A small alanine sits at the start of a leucine-rich helix in the target, 30S ribosomal protein S8 from unclassified Candidatus Micrarchaeota. The binder modelled against that helix is a 122-residue nanobody.

Target sequence: MADLFADMLNVVKTSERANKRECFVRRSALILLVLKLLQENNYVGDIEIVDESKGGKVKVALLSRINDCSVIKPRMSVKVTAWPEYESLYLPAPTVGLLIVSTPAGVITNRAAREKKIGGRLLAYVY

Starting nanobody: QVQLQESGGGLVQAGGSLRLSCAASGRTDGILTMGWFRQAPGKEREFVAAVGWLGGSTYNADSVKGRFTISRDNAKNTVSLQMNSLKPEDTAVYYCAAEYFDDDSGELIDYWGQGTQVTVSS

All structures and outcomes here are computed, with no assay behind them. Numbering is sequential along each chain, not by an antibody scheme. Substitutions are always in the binder, and each round is compared with the working design, the best so far.

Round 1. Binder Tyr59 in CDR2 rests against target Leu32, Lys36 and Ile47, while Gly56 and CDR3's Gly106 graze target Ala105 and Asp3. If we make p.Gly56Ser + p.Tyr59Asp + p.Gly106Asn, do we lose predicted affinity?

Prediction: Yes, it falls sharply, and no reliable complex emerges. A short, charged aspartate probably cannot replace a ring on this greasy patch, though the other substitutions may contribute.

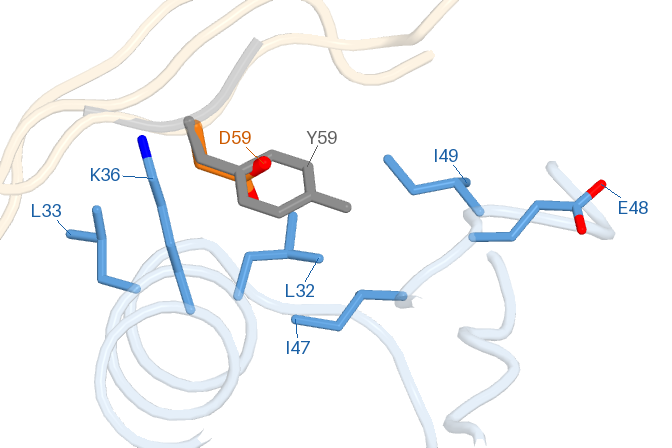
Position 59 with p.Tyr59Asp, laid onto the earlier pose near target Leu32, Lys36 and Ile47 (old side chain gray, new orange, target blue). Dashes in these pictures mark polar contacts in a single prediction; some don't hold up in repeat predictions, and the text doesn't count them.

Round 2. Binder Leu54 in CDR2 lies on target Pro104, and Asp103 in CDR3 brushes target Arg121. Will p.Leu54Lys + p.Asp103Gly let the modelled binder engage more strongly?

Prediction: No, less strongly. Lysine still meets the proline, but glycine makes no lasting contact. Removing an acid near the arginine may cost some attraction.

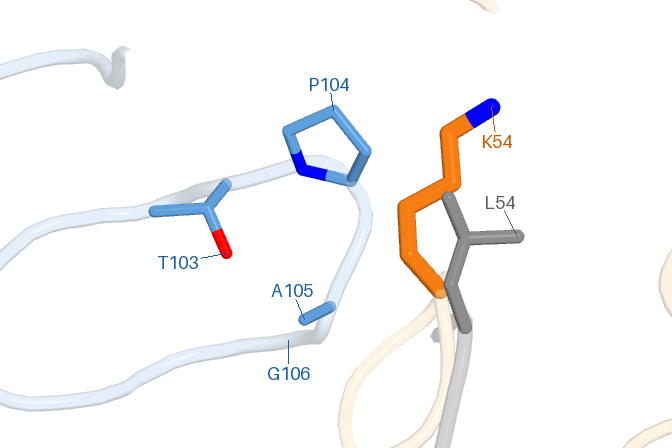
The p.Leu54Lys substitution beside target Thr103, Pro104 and Ala105.

Round 3. Binder Glu99 in CDR3 hydrogen-bonds to target Ser28 and the backbone of Ala29 and Leu30. Binder Thr58 makes a backbone hydrogen bond to target Lys36, beside the Tyr59 patch. Is predicted binding diminished in the p.Thr58Gln + p.Tyr59Asn + p.Glu99His variant?

Prediction: Yes, greatly, with no dependable pose. A carboxylate suits the exposed backbone NH groups at a helix start, and histidine probably substitutes poorly. The missing ring could matter as much.

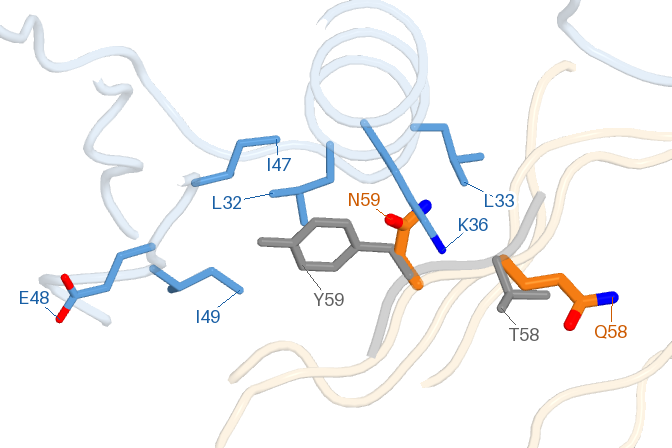
The p.Thr58Gln + p.Tyr59Asn pair, laid onto the earlier pose near target Leu32, Leu33 and Lys36.

Round 4. Binder Leu32 in CDR1 skims target Leu30 and Ser102, Val51 in CDR2 skims target Leu33, and Thr58 bonds to target Lys36. Does p.Leu32Lys + p.Val51Phe + p.Thr58Met leave predicted affinity intact?

Prediction: No, it drops steeply, and the model cannot place the binder confidently. Charge beside a leucine, or a ring crowding the base of CDR2, could be responsible.

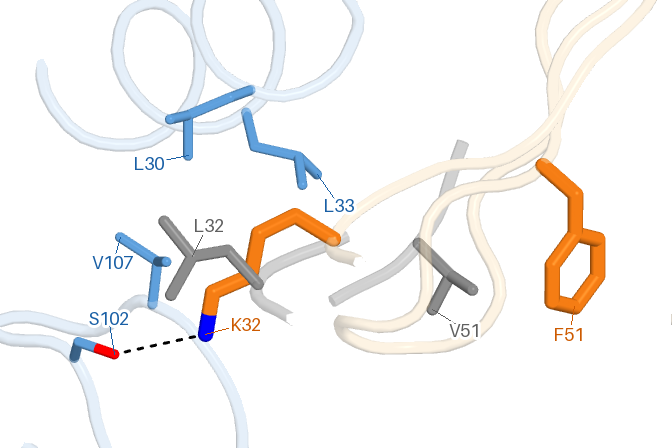
The p.Leu32Lys + p.Val51Phe pair near target Leu30, Leu33 and Ser102.

Round 5. Binder Tyr59 covers target Leu32, Lys36 and Ile47, while Asp103 and Gly106 just reach target Arg121 and Asp3. Does predicted binding rise after p.Tyr59Met + p.Asp103Glu + p.Gly106Val?

Prediction: No, it falls heavily, leaving the pose uncertain. Methionine is hydrophobic but lacks a flat ring, and valine may restrict the CDR3 backbone. Neither effect is isolated.

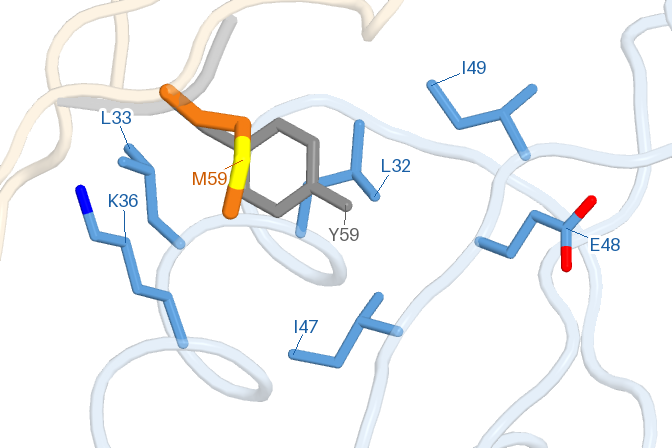
The p.Tyr59Met substitution, laid onto the earlier pose near target Leu32, Lys36 and Ile47.

Round 6. Binder Leu54 contacts target Pro104, and Asp103 lies at the edge of target Arg121. Up, down or flat: how does p.Leu54Arg + p.Asp103Gly affect predicted binding?

Prediction: Down, by a lot. Arginine stays on the proline, glycine grazes target Arg121, and binder Glu46 leaves the like-charged target Glu52. Comparison with round 2 shows arginine faring worse than lysine in this background, but the contacts do not explain why.

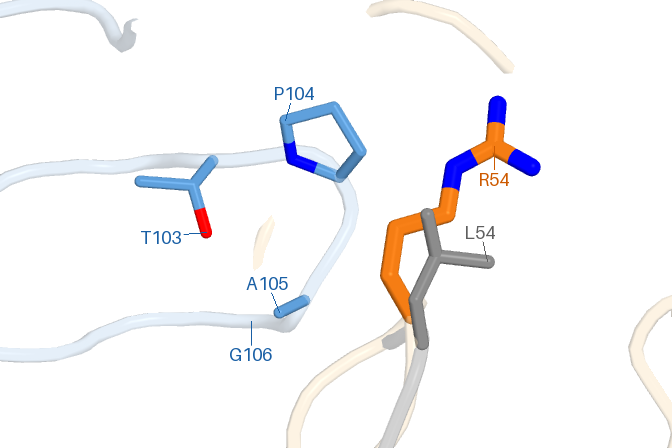
The p.Leu54Arg substitution beside target Thr103, Pro104 and Ala105.

Round 7. Binder Leu54 sits on target Pro104, Glu99 bonds to the helix start, and Glu107 in CDR3 touches target Met1. If we make p.Leu54Trp + p.Glu99Leu + p.Glu107Tyr, do we lose predicted affinity?

Prediction: Yes, a great deal, and no convincing complex forms. Leucine's side chain cannot accept glutamate's hydrogen bonds, a likely cause, although two large new rings may also interfere.

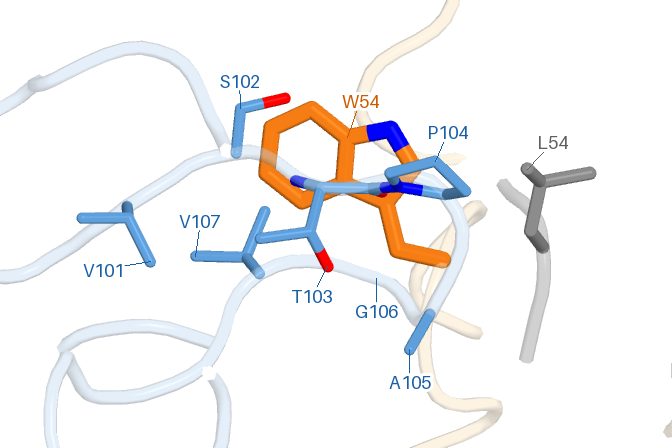
The p.Leu54Trp substitution, laid onto the earlier pose along target Val101 to Val107.

Round 8. Binder Thr33 in CDR1 nestles against target Ala29, Leu30 and Leu33. In CDR3, Glu107 touches target Met1 and Asp110 has no regular partner. Will p.Thr33Val + p.Glu107Val + p.Asp110Ser let the modelled binder engage more strongly?

Prediction: Yes, more strongly, and this becomes the working design. Binder Val33 keeps all three contacts, Val107 meets target Asp3, and Ser110 remains unengaged. Binder Ala50 also reaches target Leu33, while Glu99 shifts its packing from target Leu30 to Ser28. Replacing a hydroxyl with a methyl plausibly suits the nonpolar helix, and removing an acid near target Asp3 may help too.

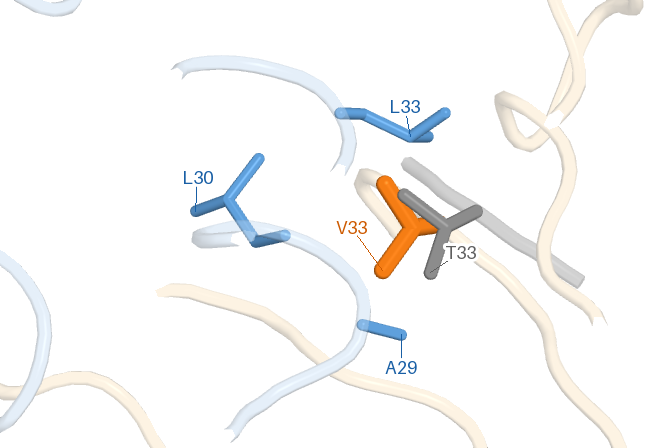
The p.Thr33Val substitution against target Ala29, Leu30 and Leu33.

Round 9. Binder Val33 lies on target Ala29, Leu30 and Leu33, Leu54 on target Pro104, and Phe101 in CDR3 on target Phe5, Leu30 and Arg75. Is predicted binding diminished in the p.Val33Ser + p.Leu54Arg + p.Phe101Leu variant?

Prediction: No, it is about the same, so the working design stays. Serine gives up target Leu33 but hydrogen-bonds to the backbone of target Leu30. Leucine keeps phenylalanine's partners and adds a backbone hydrogen bond to target Arg75. Arginine still meets the proline and is tolerated here, perhaps offset by the new bonds.

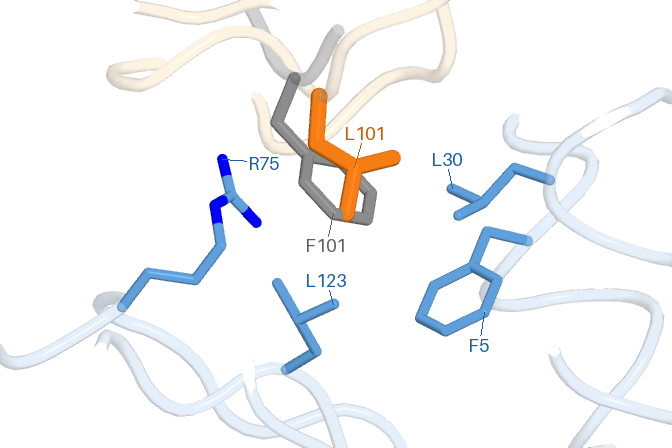
The p.Phe101Leu substitution among target Phe5, Leu30, Arg75 and Leu123.

Round 10. Binder Ser57 in CDR2 brushes target Leu33, and Tyr59 spans target Leu32, Lys36 and Ile47. Does p.Ser57Thr + p.Tyr59Ser leave predicted affinity intact?

Prediction: No, it drops sharply, with no trustworthy pose. Serine would leave the tyrosine's patch largely uncovered, which seems likelier to matter than one added methyl.

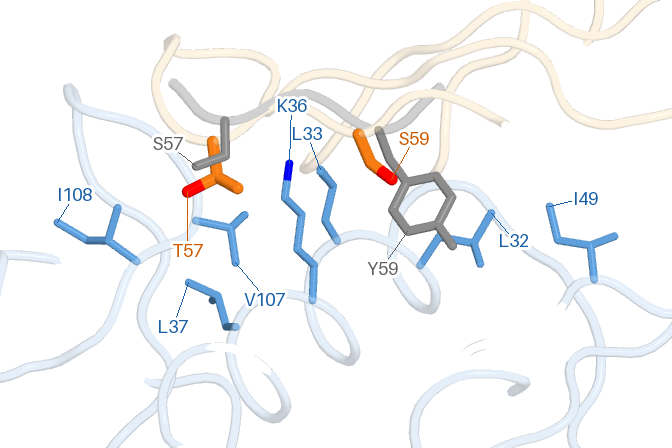
The p.Ser57Thr + p.Tyr59Ser pair near target Leu32, Leu33 and Lys36.

Round 11. Binder Leu32 now leans on target Leu30, and Ser57 skims target Leu33. Does predicted binding rise after p.Leu32Ile + p.Ser57Phe?

Prediction: No, it falls far. Isoleucine contacts target Leu123 instead, and phenylalanine lies against target Lys36 and Glu40. The ring may be a poor match for these charged neighbors, or the branched isoleucine may unsettle CDR1.

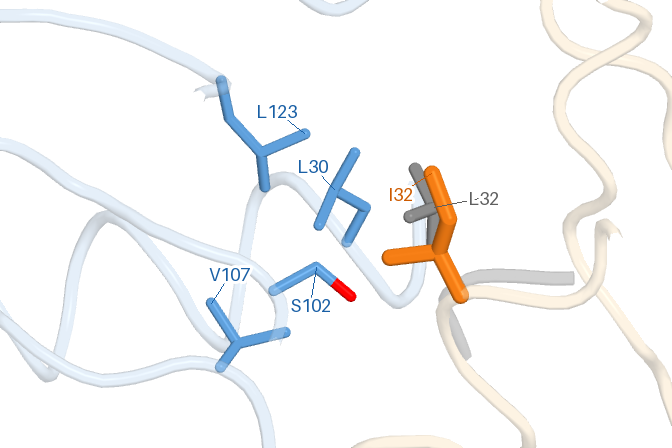
The p.Leu32Ile substitution near target Leu30, Val107 and Leu123.

Round 12. Binder Glu99 hydrogen-bonds to target Ser28, Ala29 and Leu30, and Leu108 in CDR3 rests on that same leucine. Up, down or flat: how does p.Glu99Ser + p.Leu108Ile affect predicted binding?

Prediction: Down, steeply. Isoleucine contacts target Phe5, Leu30 and Arg75, and binder Leu54 picks up target Thr103, yet serine scarcely reaches the helix. The extra packing apparently cannot repay the lost hydrogen bonds.

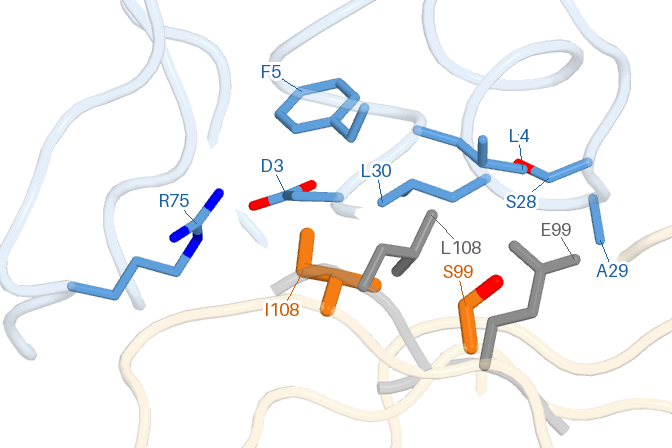
The p.Glu99Ser + p.Leu108Ile pair near target Phe5, Ser28, Ala29 and Leu30.

Round 13. Binder Ser57 grazes target Leu33, and Val107 touches target Asp3. If we make p.Ser57Val + p.Val107Lys, do we lose predicted affinity?

Prediction: Yes, it falls. Valine meets target Lys36, while lysine lies on target Met1 without forming a salt bridge to Asp3. A nonpolar branch may suit position 57 poorly, though the contacts settle little.

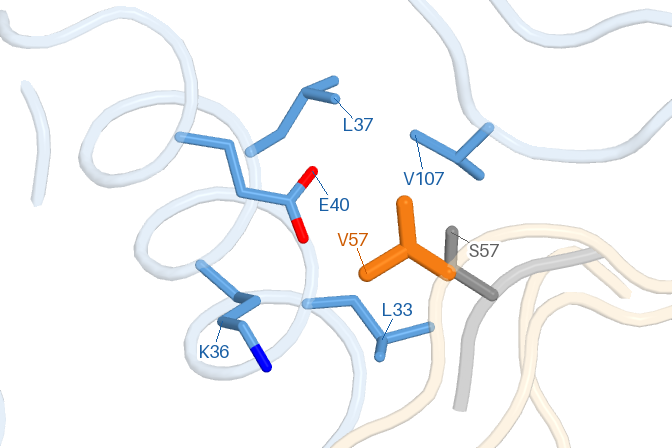
The p.Ser57Val substitution near target Leu33, Lys36 and Glu40.

Round 14. Binder Val33 contacts target Ala29, Leu30 and Leu33, Leu54 covers target Pro104, and Ser57 brushes target Leu33. Will p.Val33Ala + p.Leu54Gly + p.Ser57Gly let the modelled binder engage more strongly?

Prediction: Yes, more strongly, and all three carry forward. Alanine retains target Ala29 and Leu30, binder Gly54 skims the target loop from Thr103 to Gly106, and Gly57 still brushes target Leu33. Binder Gly106 gains a backbone hydrogen bond to target Arg75. Smaller side chains may let the loops settle more comfortably, but the credit cannot be divided.

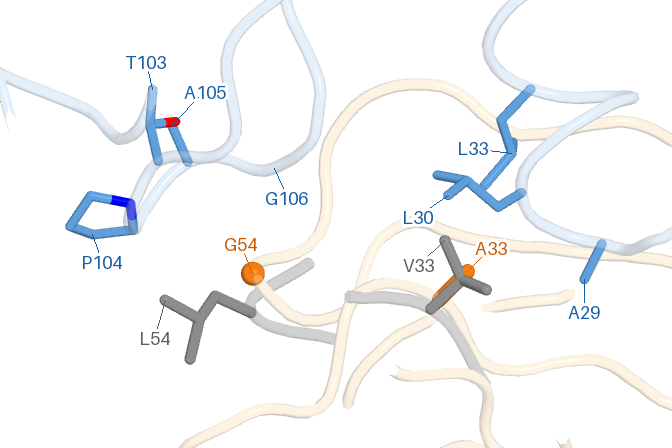
The p.Val33Ala + p.Leu54Gly pair near target Ala29, Leu30 and Pro104.

Round 15. Binder Glu99 caps the target helix at Ser28, Ala29 and Leu30, and the backbone of binder Gly106 bonds to target Arg75. Is predicted binding diminished in the p.Glu99Leu + p.Gly106Asp variant?

Prediction: Yes, severely, and the pose becomes unreliable. Losing the helix cap again seems the likely cause, although aspartate could also distort CDR3.

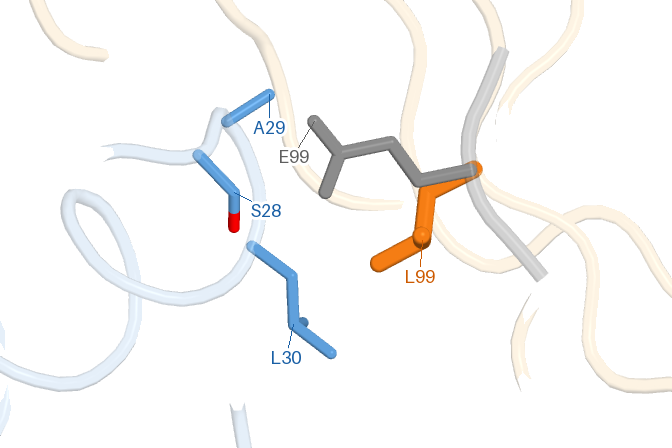
The p.Glu99Leu substitution, laid onto the earlier pose at target Ser28, Ala29 and Leu30.

Round 16. Binder Gly52 and Gly57, both in CDR2, make only glancing contact with target Leu33. Does p.Gly52Asp + p.Gly57Arg leave predicted affinity intact?

Prediction: It actually increases, giving a new working design. Aspartate sits against target Leu33 and Gly106 and hydrogen-bonds to the backbone of target Val107. Arginine forms a salt bridge with target Glu40, which phenylalanine and valine could not offer. Binder Gly55 and Arg45 gain backbone hydrogen bonds with target Ala105 and Arg27, and binder Leu32 reaches target Val107. Both new charges find partners, which probably explains the gain.

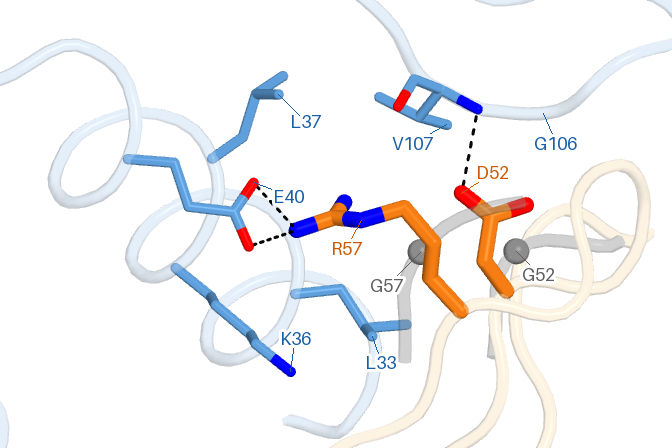
The p.Gly52Asp + p.Gly57Arg pair near target Leu33, Glu40, Gly106 and Val107.

Round 17. Binder Gly54 skims target Pro104 to Gly106, Gly55 pairs backbone to backbone with target Ala105, and Ser105 in CDR3 grazes target Met1 and Lys73. Does predicted binding rise after p.Gly54Ile + p.Gly55Asp + p.Ser105Asp?

Prediction: No, it falls sharply, without a credible pose. With CDR2 now bonded to the target loop, added side chains may crowd it or disfavor its turn.

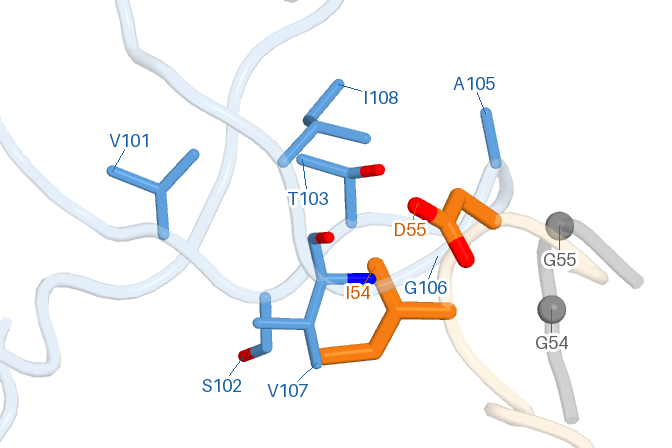
The p.Gly54Ile + p.Gly55Asp pair, laid onto the earlier pose near target Thr103, Ala105 and Gly106.

Round 18. Binder Gly55 bonds to the backbone of target Ala105, and Tyr59 lies across target Leu32, Lys36 and Ile49. Up, down or flat: how does p.Gly55Lys + p.Tyr59Leu affect predicted binding?

Prediction: Down, by a wide margin. Lysine loses the backbone bond, and leucine retains only target Leu32. Binder Thr58 also loses its bond to target Lys36, and binder Leu32 leaves target Val107. CDR2 appears to loosen at both substituted positions.

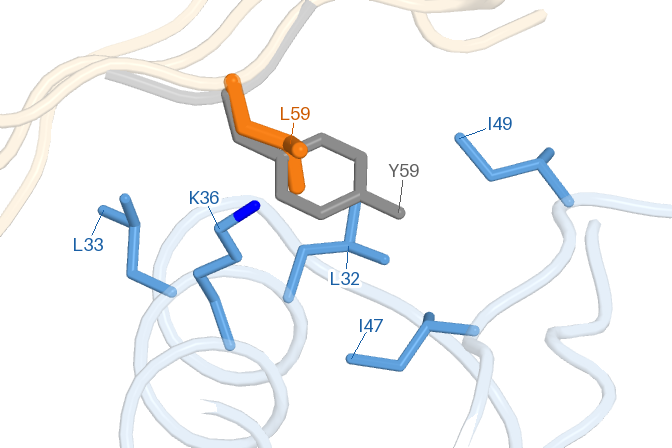
The p.Tyr59Leu substitution near target Leu32, Lys36 and Ile49.

The best design overall comes from round 16 and differs from the start by p.Thr33Ala + p.Gly52Asp + p.Leu54Gly + p.Ser57Arg + p.Glu107Val + p.Asp110Ser. Its modelled interface is confident, and its predicted binding is far better than the starting nanobody's.

Final sequence: QVQLQESGGGLVQAGGSLRLSCAASGRTDGILAMGWFRQAPGKEREFVAAVDWGGGRTYNADSVKGRFTISRDNAKNTVSLQMNSLKPEDTAVYYCAAEYFDDDSGVLISYWGQGTQVTVSS

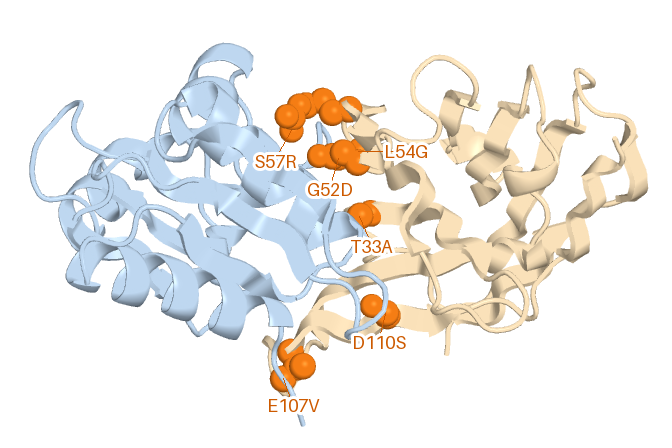
The final complex, with the target pale blue, the binder pale orange and side chains that differ from the start as orange spheres.

The predictions favor a binder that caps the helix at target Ser28 to Leu30 with Glu99 and covers target Leu32, Lys36 and Ile49 with Tyr59. Every variant replacing either fares far worse, though always alongside other substitutions. Binder position 33 suits a small side chain against target Ala29, while hydrophobic residues at binder positions 32, 101 and 108 surround target Leu30. Framework Phe37 and Phe47 add packing on target Arg27 and Leu32, respectively.

Around this core, the predictions favor charges with partners: binder Asp52 at the backbone of target Val107, Arg57 at target Glu40, and Asp103, which ends in a salt bridge with target Arg121. They also favor glycines at binder positions 54, 55 and 106, close to the target's loops. They argue against trading the helix cap for hydrophobic bulk, shrinking the tyrosine, placing nonpolar side chains at binder position 57, or crowding the CDR2 turn once it pairs with the target backbone.